How can a small protein satisfy exposed backbone amides and carbonyls, cover greasy side chains and accommodate nearby charges, all on one surface? That is the problem posed by this site on SecD, a preprotein translocase subunit from Subtercola. Every structure and binding outcome here comes from computation, not experiment.

The target sequence, possibly a single domain: MSFRTARLSVAFVAVLVLSGCASGTSPDASSSPGHARIGLAVSAACVAGSSTECVSVRGEGVLAPSSYEDAGVHDATVVENGGQTTVQVTFTDDGAAVLNTLTKQAVQAGSGARLILEVGGEIVGAPAVMEPIEGREVSIIVAPEDDAQTLVRSILGR

The starting minibinder, 63 residues long: MKKIEYELLEEFYDEENDDYYRLYLVTYYDDDDEFYLYRLEKLKDGKWIGQPQIMKGKIYLGN

Backbone model:
């Protein structure tokens, strides 16, 4: 009975829990043929017109990133709260990890850093990151002039 | 029934970019419900302009 050191069952329970925490990955991949995602990149503010790489996003200059990391999305819906329109996003486990990592990087990079959000080939925003995001459920507060339904369709690949 | 209240939480200065900021808590009242959002503003050309930002697990895309 060489398995008297039965920490295997405890260790594998912990591994199963980690696998269980990633359970959203499998259902999202199965149930989302349109590759639901938000593209994310850490970039920096710049003076508009200072270079061809400095693009305007909502009236602010930001350096256009060369590539994005995909944050997988399980679901996104439009919700109205007290006259405010929000898009409620549930990321996959892997998508939440990407978001958490990049928001931490943006905070660490300083006040000039921006997190670029890309959906459907378009930059939809470039917020400054004041605190990391640590959850899978994220509210996106859109401007009154934005079309939240179009944003949801773009996120979901529809 | 709907009412919006603004509470100034903080003013701060970003030395790297020479920018002045102020942060509000915005409370929306809708019947018996209360809803809280944050609003970050930056001073630009004598006007306070809302800023996109990420805070408290929310992504604010509007100004």
């Amino acid at each position: 009975m060489s398995f008297r050191t039965a920490r295997l069952s405890v260790a594998f329970v912990a591994v199963l829990v980690l696998s269980g925490c990633a359970s959203g990955t499998s259902p999202d991949a199965s149930s989302s043929p349109g590759h639901a995602r938000i593209g994310l990149a850490v970039s920096a503010a710049c003076v508009a017109g200072s270079s061809t790489e400095c693009v305007s996003v909502r009236g602010e200059g930001v350096l256009a990133p060369s590539s994005y990391e995909d944050a997988g999305v399980h679901d996104a819906t439009v919700v109205e709260n007290g006259g405010q329109t929000t898009v409620q996003v549930t990321f996959t486990d892997d998508g939440a990890a990407v978001l958490n990592t990049l928001t931490k990087q943006a905070v660490q990079a300083g006040s000039g850093a921006r997190l670029i959000l890309e959906v459907g080939g378009e930059i939809v925003g470039a917020p400054a990151v004041m605190e990391p995001i640590e959850g899978r459920e994220v509210s996106i507060i859109v401007a009154p002039e934005d079309d939240a339904q179009t944003l949801v369709r773009s996120i979901l690949g529809r | 029934m709907k009412k919006i209240e603004y509470e100034l939480l903080e003013e701060f200065y970003d030395e790297e970019n020479d920018d002045y900021y102020r942060l509000y808590l915005v409370t929306y009242y809708d019947d018996d419900d209360e809803f809280y959002l944050y609003r970050l503003e930056k001073l630009k050309d004598g006007k306070w302009i809302g800023q996109p930002q990420i805070m408290k697990g929310k992504i604010y895309l509007g100004n």

At the start, binder P52 and I54 form backbone hydrogen bonds along the target loop from A128 to E131, while binder I59 and L61 pair with the target strand at S139 and I141. Each step makes one or more swaps in the binder and is compared with the working design, the best so far.

Does K58L make this a better binder in the model?

Prediction: No, a much worse one, so the starting sequence remains the working design. Binder K58, on strand 6, lightly touches target S139 and I141. Leucine keeps only the touch on S139, and binder F12 picks up target M130. The position may suit a long, charged side chain, but such faint contacts do not explain so large a drop.

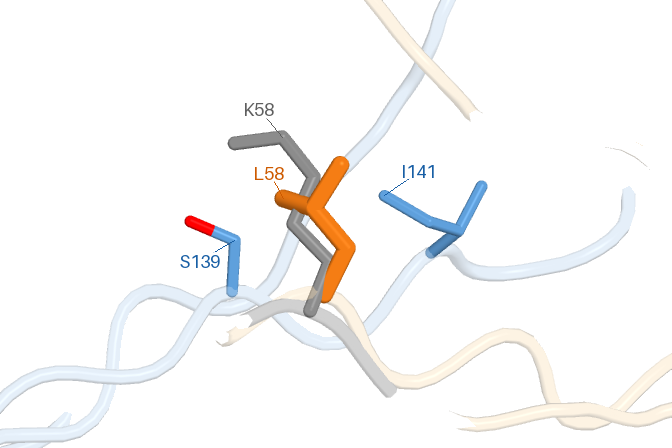
Close-up of K58L with target S139 and I141, showing the old side chain in gray, the new one in orange and target residues in blue. Dashes in these pictures mark polar contacts in a single prediction; the discussion ignores those that don't recur across predictions.

Consider P52V. Does it raise, lower or preserve predicted binding?

Prediction: It lowers it sharply, and the swap is dropped. Binder P52, in a loop, rests against target P127 and hydrogen-bonds through its backbone to target A128. With valine, the model cannot place the binder reliably. Proline's ring restricts the backbone and plausibly holds it ready for that pairing.

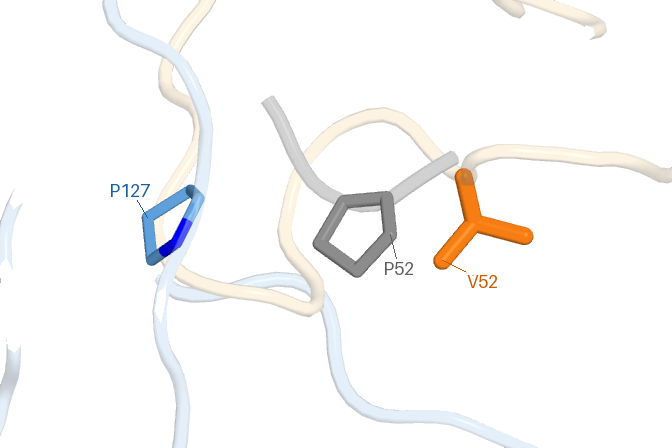
P52V laid onto the earlier design's pose, with target P127.

Would ordering L61A be expected to give me a better binder than I have now?

Prediction: No, a far worse one, so leucine stays. Binder L61, in the final loop, lies against target I140, and its backbone bonds to target R58 and I141. The alanine variant has no dependable bound arrangement. Alanine could make the same backbone bonds, so the missing nonpolar bulk is the likelier cause.

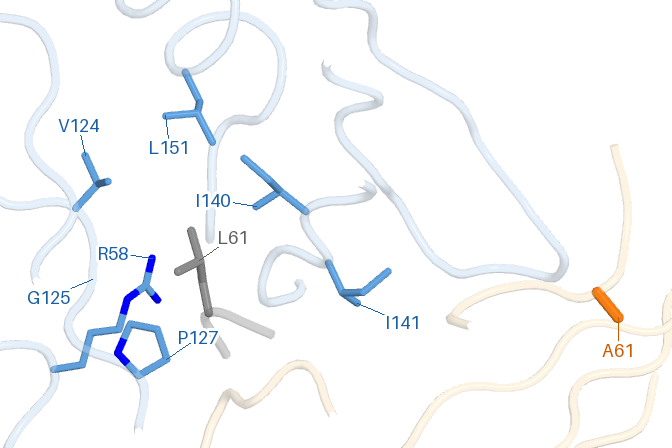
L61A laid onto the earlier design's pose, with target residues including R58, I140 and I141.

Pick the word for the M55Y variant's modelled binding: stronger or weaker?

Prediction: Stronger, and M55Y enters the working design. On binder strand 5, methionine contacts only target M130, whereas tyrosine lies against both M130 and E131. Its flat ring probably covers more of this loop, with a hydroxyl that is comfortable in polar surroundings.

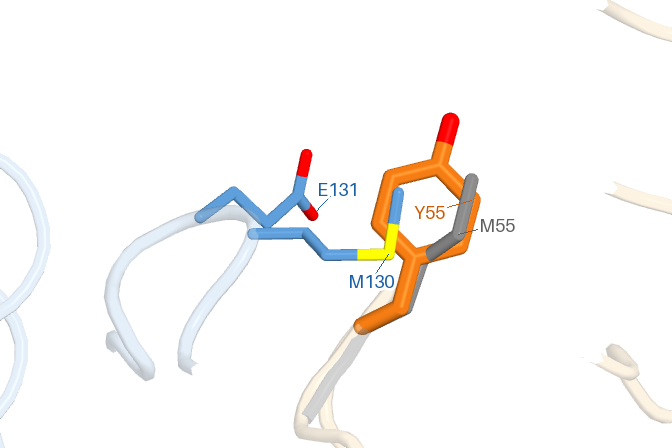
M55Y with target M130 and E131.

Comment on whether L40F favours or disfavours computed binding.

Prediction: It disfavours binding, and leucine is kept. Binder L40, on strand 3, presses against target M130, and phenylalanine does the same without gaining a partner. The contacts give no clear reason, though a rigid ring may fit less well beside that methionine.

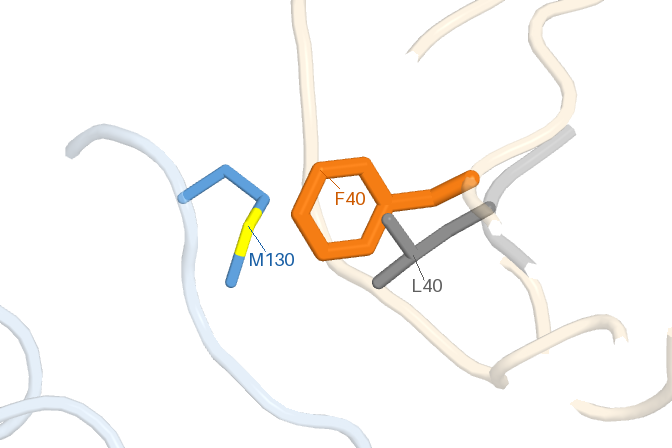
L40F with target M130.

Does L23I/K56H make this a better binder in the model?

Prediction: No, a much worse one, and neither swap is kept. On binder strand 2, L23 grazes target M130, while isoleucine has no lasting contact. In a binder loop, histidine preserves K56's backbone bond to target E131 but would be largely uncharged. Binder L37 also loses target I141, while binder F12 gains M130. Either swap, or both, could be responsible.

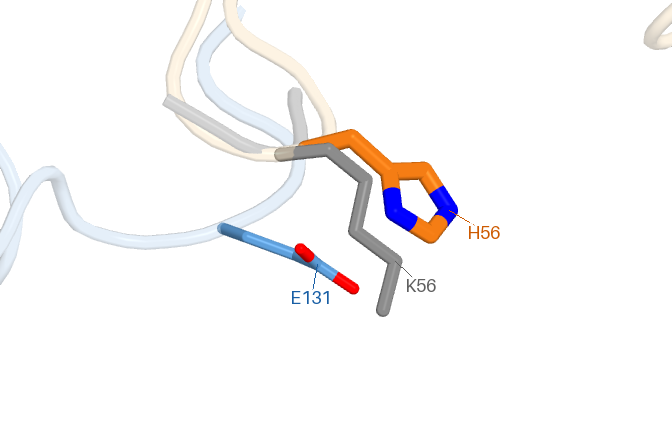
K56H with target E131.

Consider Q53L. Does it raise, lower or preserve predicted binding?

Prediction: It raises it, so Q53L joins M55Y in the working design. On binder strand 5, glutamine sits against target M130, whereas leucine brushes P127, A128 and M130, a nonpolar stretch that should suit it. Elsewhere, binder F12 gains target M130, D14 settles against target S111, and Y21 hydrogen-bonds to target R114, while binder F35 and L37 lose contacts. The benefit may come from this wider adjustment as much as from leucine itself.

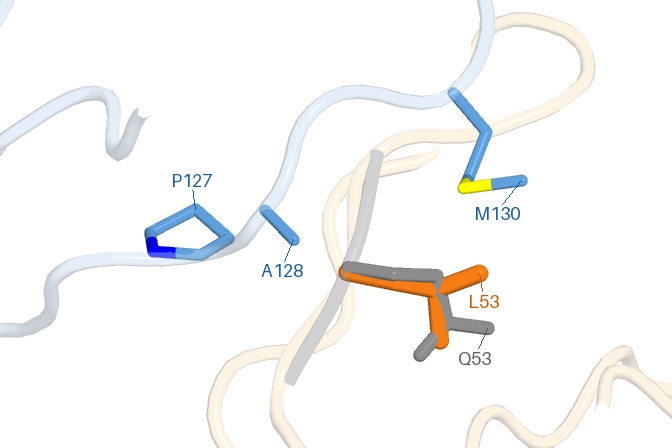
Q53L with target P127, A128 and M130.

Would ordering L23Y be expected to give me a better binder than I have now?

Prediction: No, a far worse one, and it is set aside. Tyrosine turns binder L23's glancing touch on target M130 into firmer contact, so more contact is not automatically better. The ring may crowd the other binder side chains around M130, although the contacts do not show this.

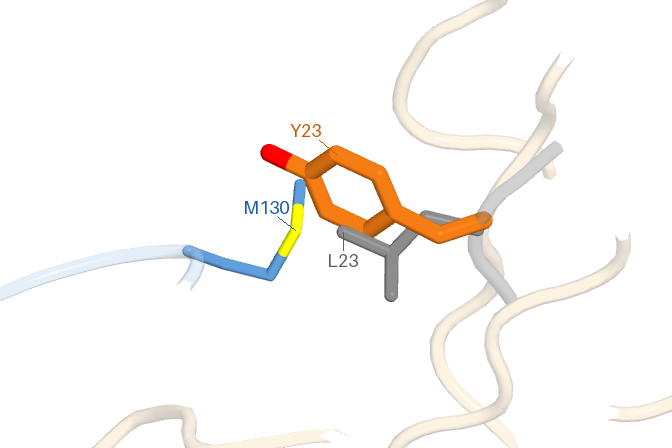
L23Y with target M130.

Pick the word for the E7K variant's modelled binding: stronger or weaker?

Prediction: Neither; about equal, and the working design is unchanged. Position 7, on binder strand 1, has no persistent contact with the target as either glutamate or lysine. Reversing a charge away from the interface apparently matters little.

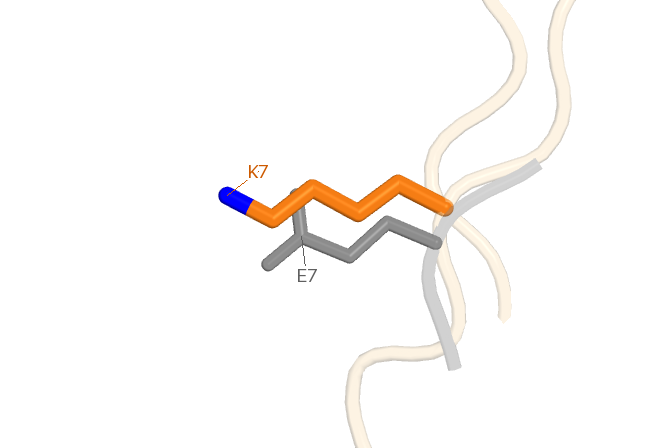
E7K, with no target residue close enough to be drawn.

Comment on whether F35V favours or disfavours computed binding.

Prediction: It does neither, so phenylalanine stays. Binder F35, on strand 3, only skims target G82 and Q84, and the smaller valine loses even that. This peripheral contact seems to contribute little.

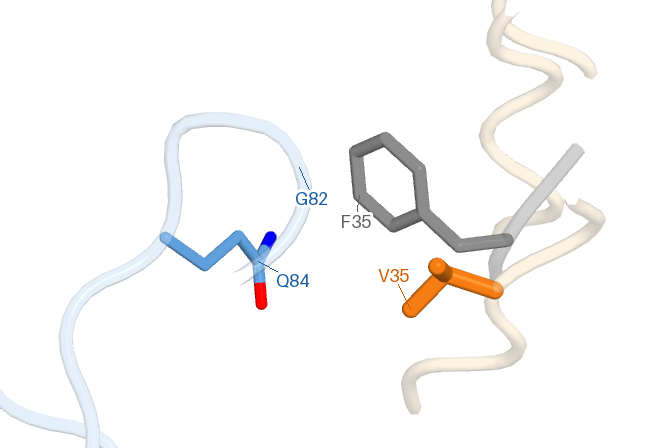
F35V with target G82 and Q84.

Does Y55W make this a better binder in the model?

Prediction: No, a much worse one, and tyrosine is retained. Tryptophan still covers target M130 and E131, but binder F12 loses M130, Y21 loses its hydrogen bond to target R114, and K56 loses its salt bridge to E131. Binder F35 gains target N81 and G82. The larger ring system appears to shift the binder at its neighbours' expense.

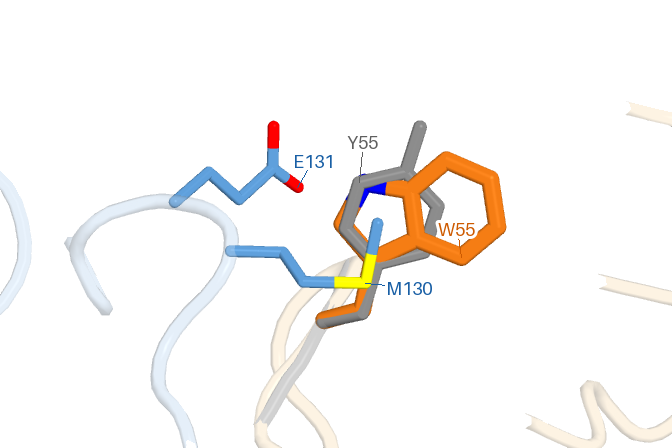
Y55W with target M130 and E131.

Consider Y13K. Does it raise, lower or preserve predicted binding?

Prediction: It roughly preserves it, and the swap is not adopted. Binder Y13, on strand 1, has no regular partner on the target. Lysine just reaches target S111, and binder K56 adds contact with target E131. The interface seems to depend little on this side chain.

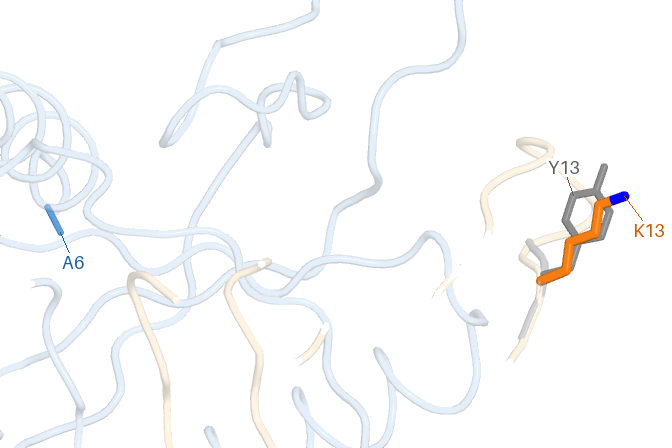
Y13K with target A6.

Would ordering E11A be expected to give me a better binder than I have now?

Prediction: No, an equivalent one, so the working design stands. Neither glutamate nor alanine at this position on binder strand 1 stays in touch with the target. Binder L53 and K56 sit closer to target M130 and E131 respectively, while binder D14 eases away from target S111, with no evident net effect.

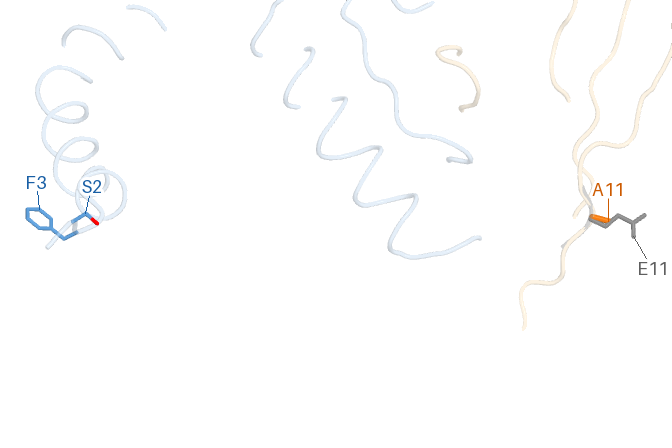
E11A with target S2 and F3.

Pick the word for the K56L variant's modelled binding: stronger or weaker?

Prediction: Much weaker, and lysine stays. Binder K56 forms a salt bridge with target E131, which leucine cannot do, and the variant yields no trustworthy complex. A positive charge is probably valuable here. That reading also fits L23I/K56H, although that step does not isolate the histidine.

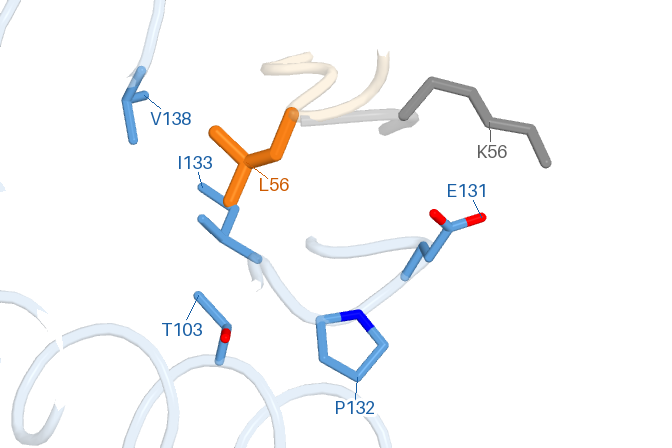
K56L laid onto the earlier design's pose, with target residues including E131, P132 and I133.

Comment on whether Q51I/Y60V favours or disfavours computed binding.

Prediction: It favours binding, and both swaps enter the working design. In a binder loop, Q51 lightly touches target E60 and R114, and isoleucine adds a touch on A128. On binder strand 6, valine keeps Y60's contact with target I141. Binder F35 and L37 regain target Q84 and I141 respectively, while binder I54 loses target L115. Valine suits strands and may leave room for L37, but neither swap can be credited alone.

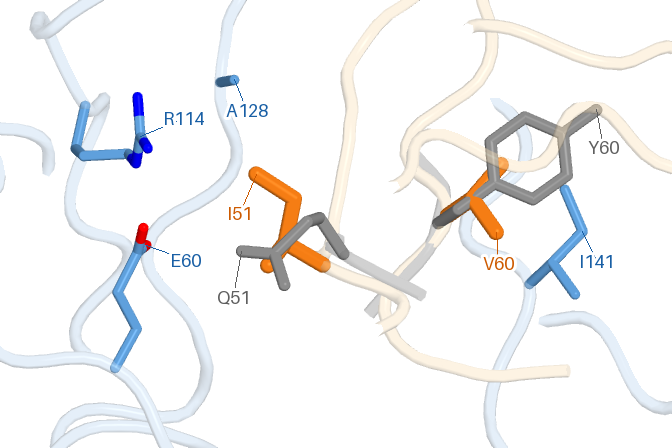
Q51I/Y60V with target E60, R114, A128 and I141.

Does I59Y make this a better binder in the model?

Prediction: No, a much worse one, so isoleucine remains. Binder I59, on strand 6, nestles among target L117, I133, V138 and I140. Tyrosine keeps L117, I140 and the backbone bonds to S139 and I141, but trades I133 and V138 for P127. Binder L23 also replaces L40 against target M130. A long ring with a polar tip seems a poor match for this aliphatic cluster.

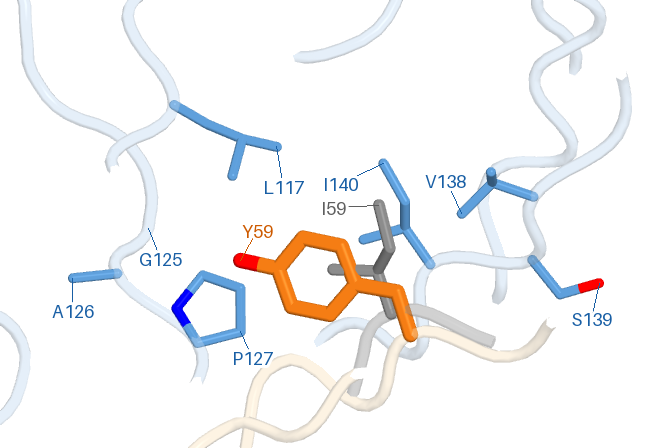
I59Y with target residues including L117, P127, V138 and I140.

Consider I54Y. Does it raise, lower or preserve predicted binding?

Prediction: It lowers it greatly, and the swap is discarded. Binder I54, on strand 5, fits against target P127, V129 and I133. Tyrosine keeps I133 and the backbone bonds to A128 and M130, but leaves P127 and V129 for E131. Binder K56 loses its salt bridge, and binder I59 loses target L117 and I133. Despite some new contacts, including a backbone bond from binder G57 to target S139, the ring appears to disrupt the packing that the two isoleucines share.

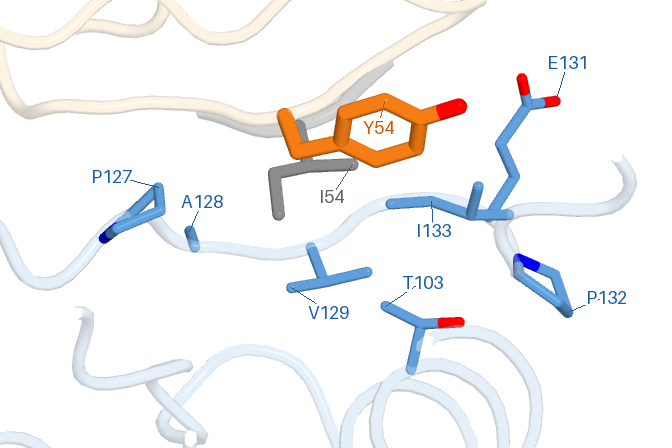
I54Y with target residues including P127, V129, E131 and I133.

Would ordering Y55E be expected to give me a better binder than I have now?

Prediction: No, a far worse one, and tyrosine is kept. With glutamate, the model finds no convincing way to seat the binder. The swap removes the ring that covers target M130 and E131 and would put a negative charge beside E131. Taken together, the variants at binder position 55 suggest a need for an uncharged side chain with broad coverage but less bulk than tryptophan.

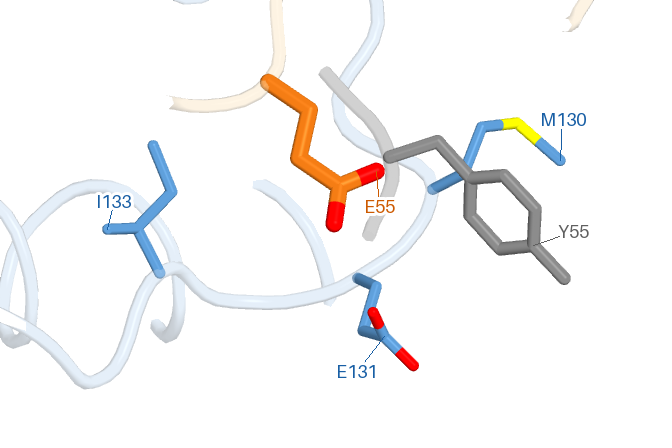
Y55E laid onto the earlier design's pose, with target M130, E131 and I133.

The best design overall carries Q51I/Q53L/M55Y/Y60V. It is predicted to bind far better than the start, and its interface is modelled with confidence.

Its sequence: MKKIEYELLEEFYDEENDDYYRLYLVTYYDDDDEFYLYRLEKLKDGKWIGIPLIYKGKIVLGN

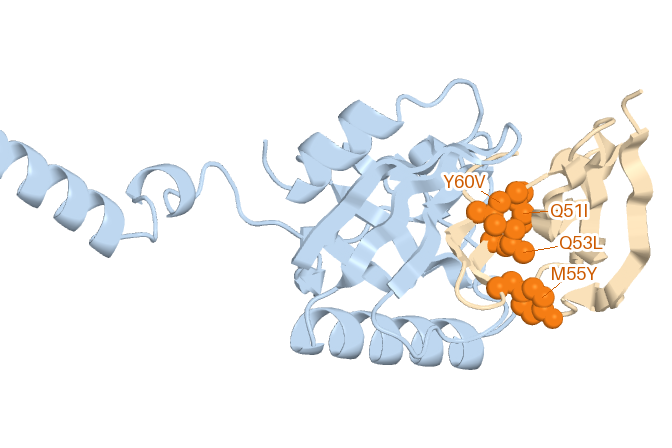
The whole final complex, with the target in pale blue, the binder in pale orange and the side chains that differ from the start as orange spheres.

What does this target want from a binder? The predictions favour backbone pairing along two stretches: binder 52 and 54 with target A128 and M130, and binder 59 and 61 with target S139 and I141. They favour proline at binder 52 and branched aliphatic side chains at 54, 59 and 61, against the greasy surface that includes target P127, V129, I133, V138 and I140. Around target M130 and E131, the preferred binder residues are leucine at 23, 40 and 53, tyrosine at 55 and a salt-bridging lysine at 56. Lysine is also preferred to leucine at binder 58, while I51 and V60 are supported only as a pair.

The predictions argue against aromatic rings at binder 23, 40, 54 and 59, tryptophan or glutamate at 55, and giving up the proline at 52, the charge at 56 or the bulk at 61. Binder positions 7, 11, 13 and 35 tolerate the swaps tried and look like the safest places to vary.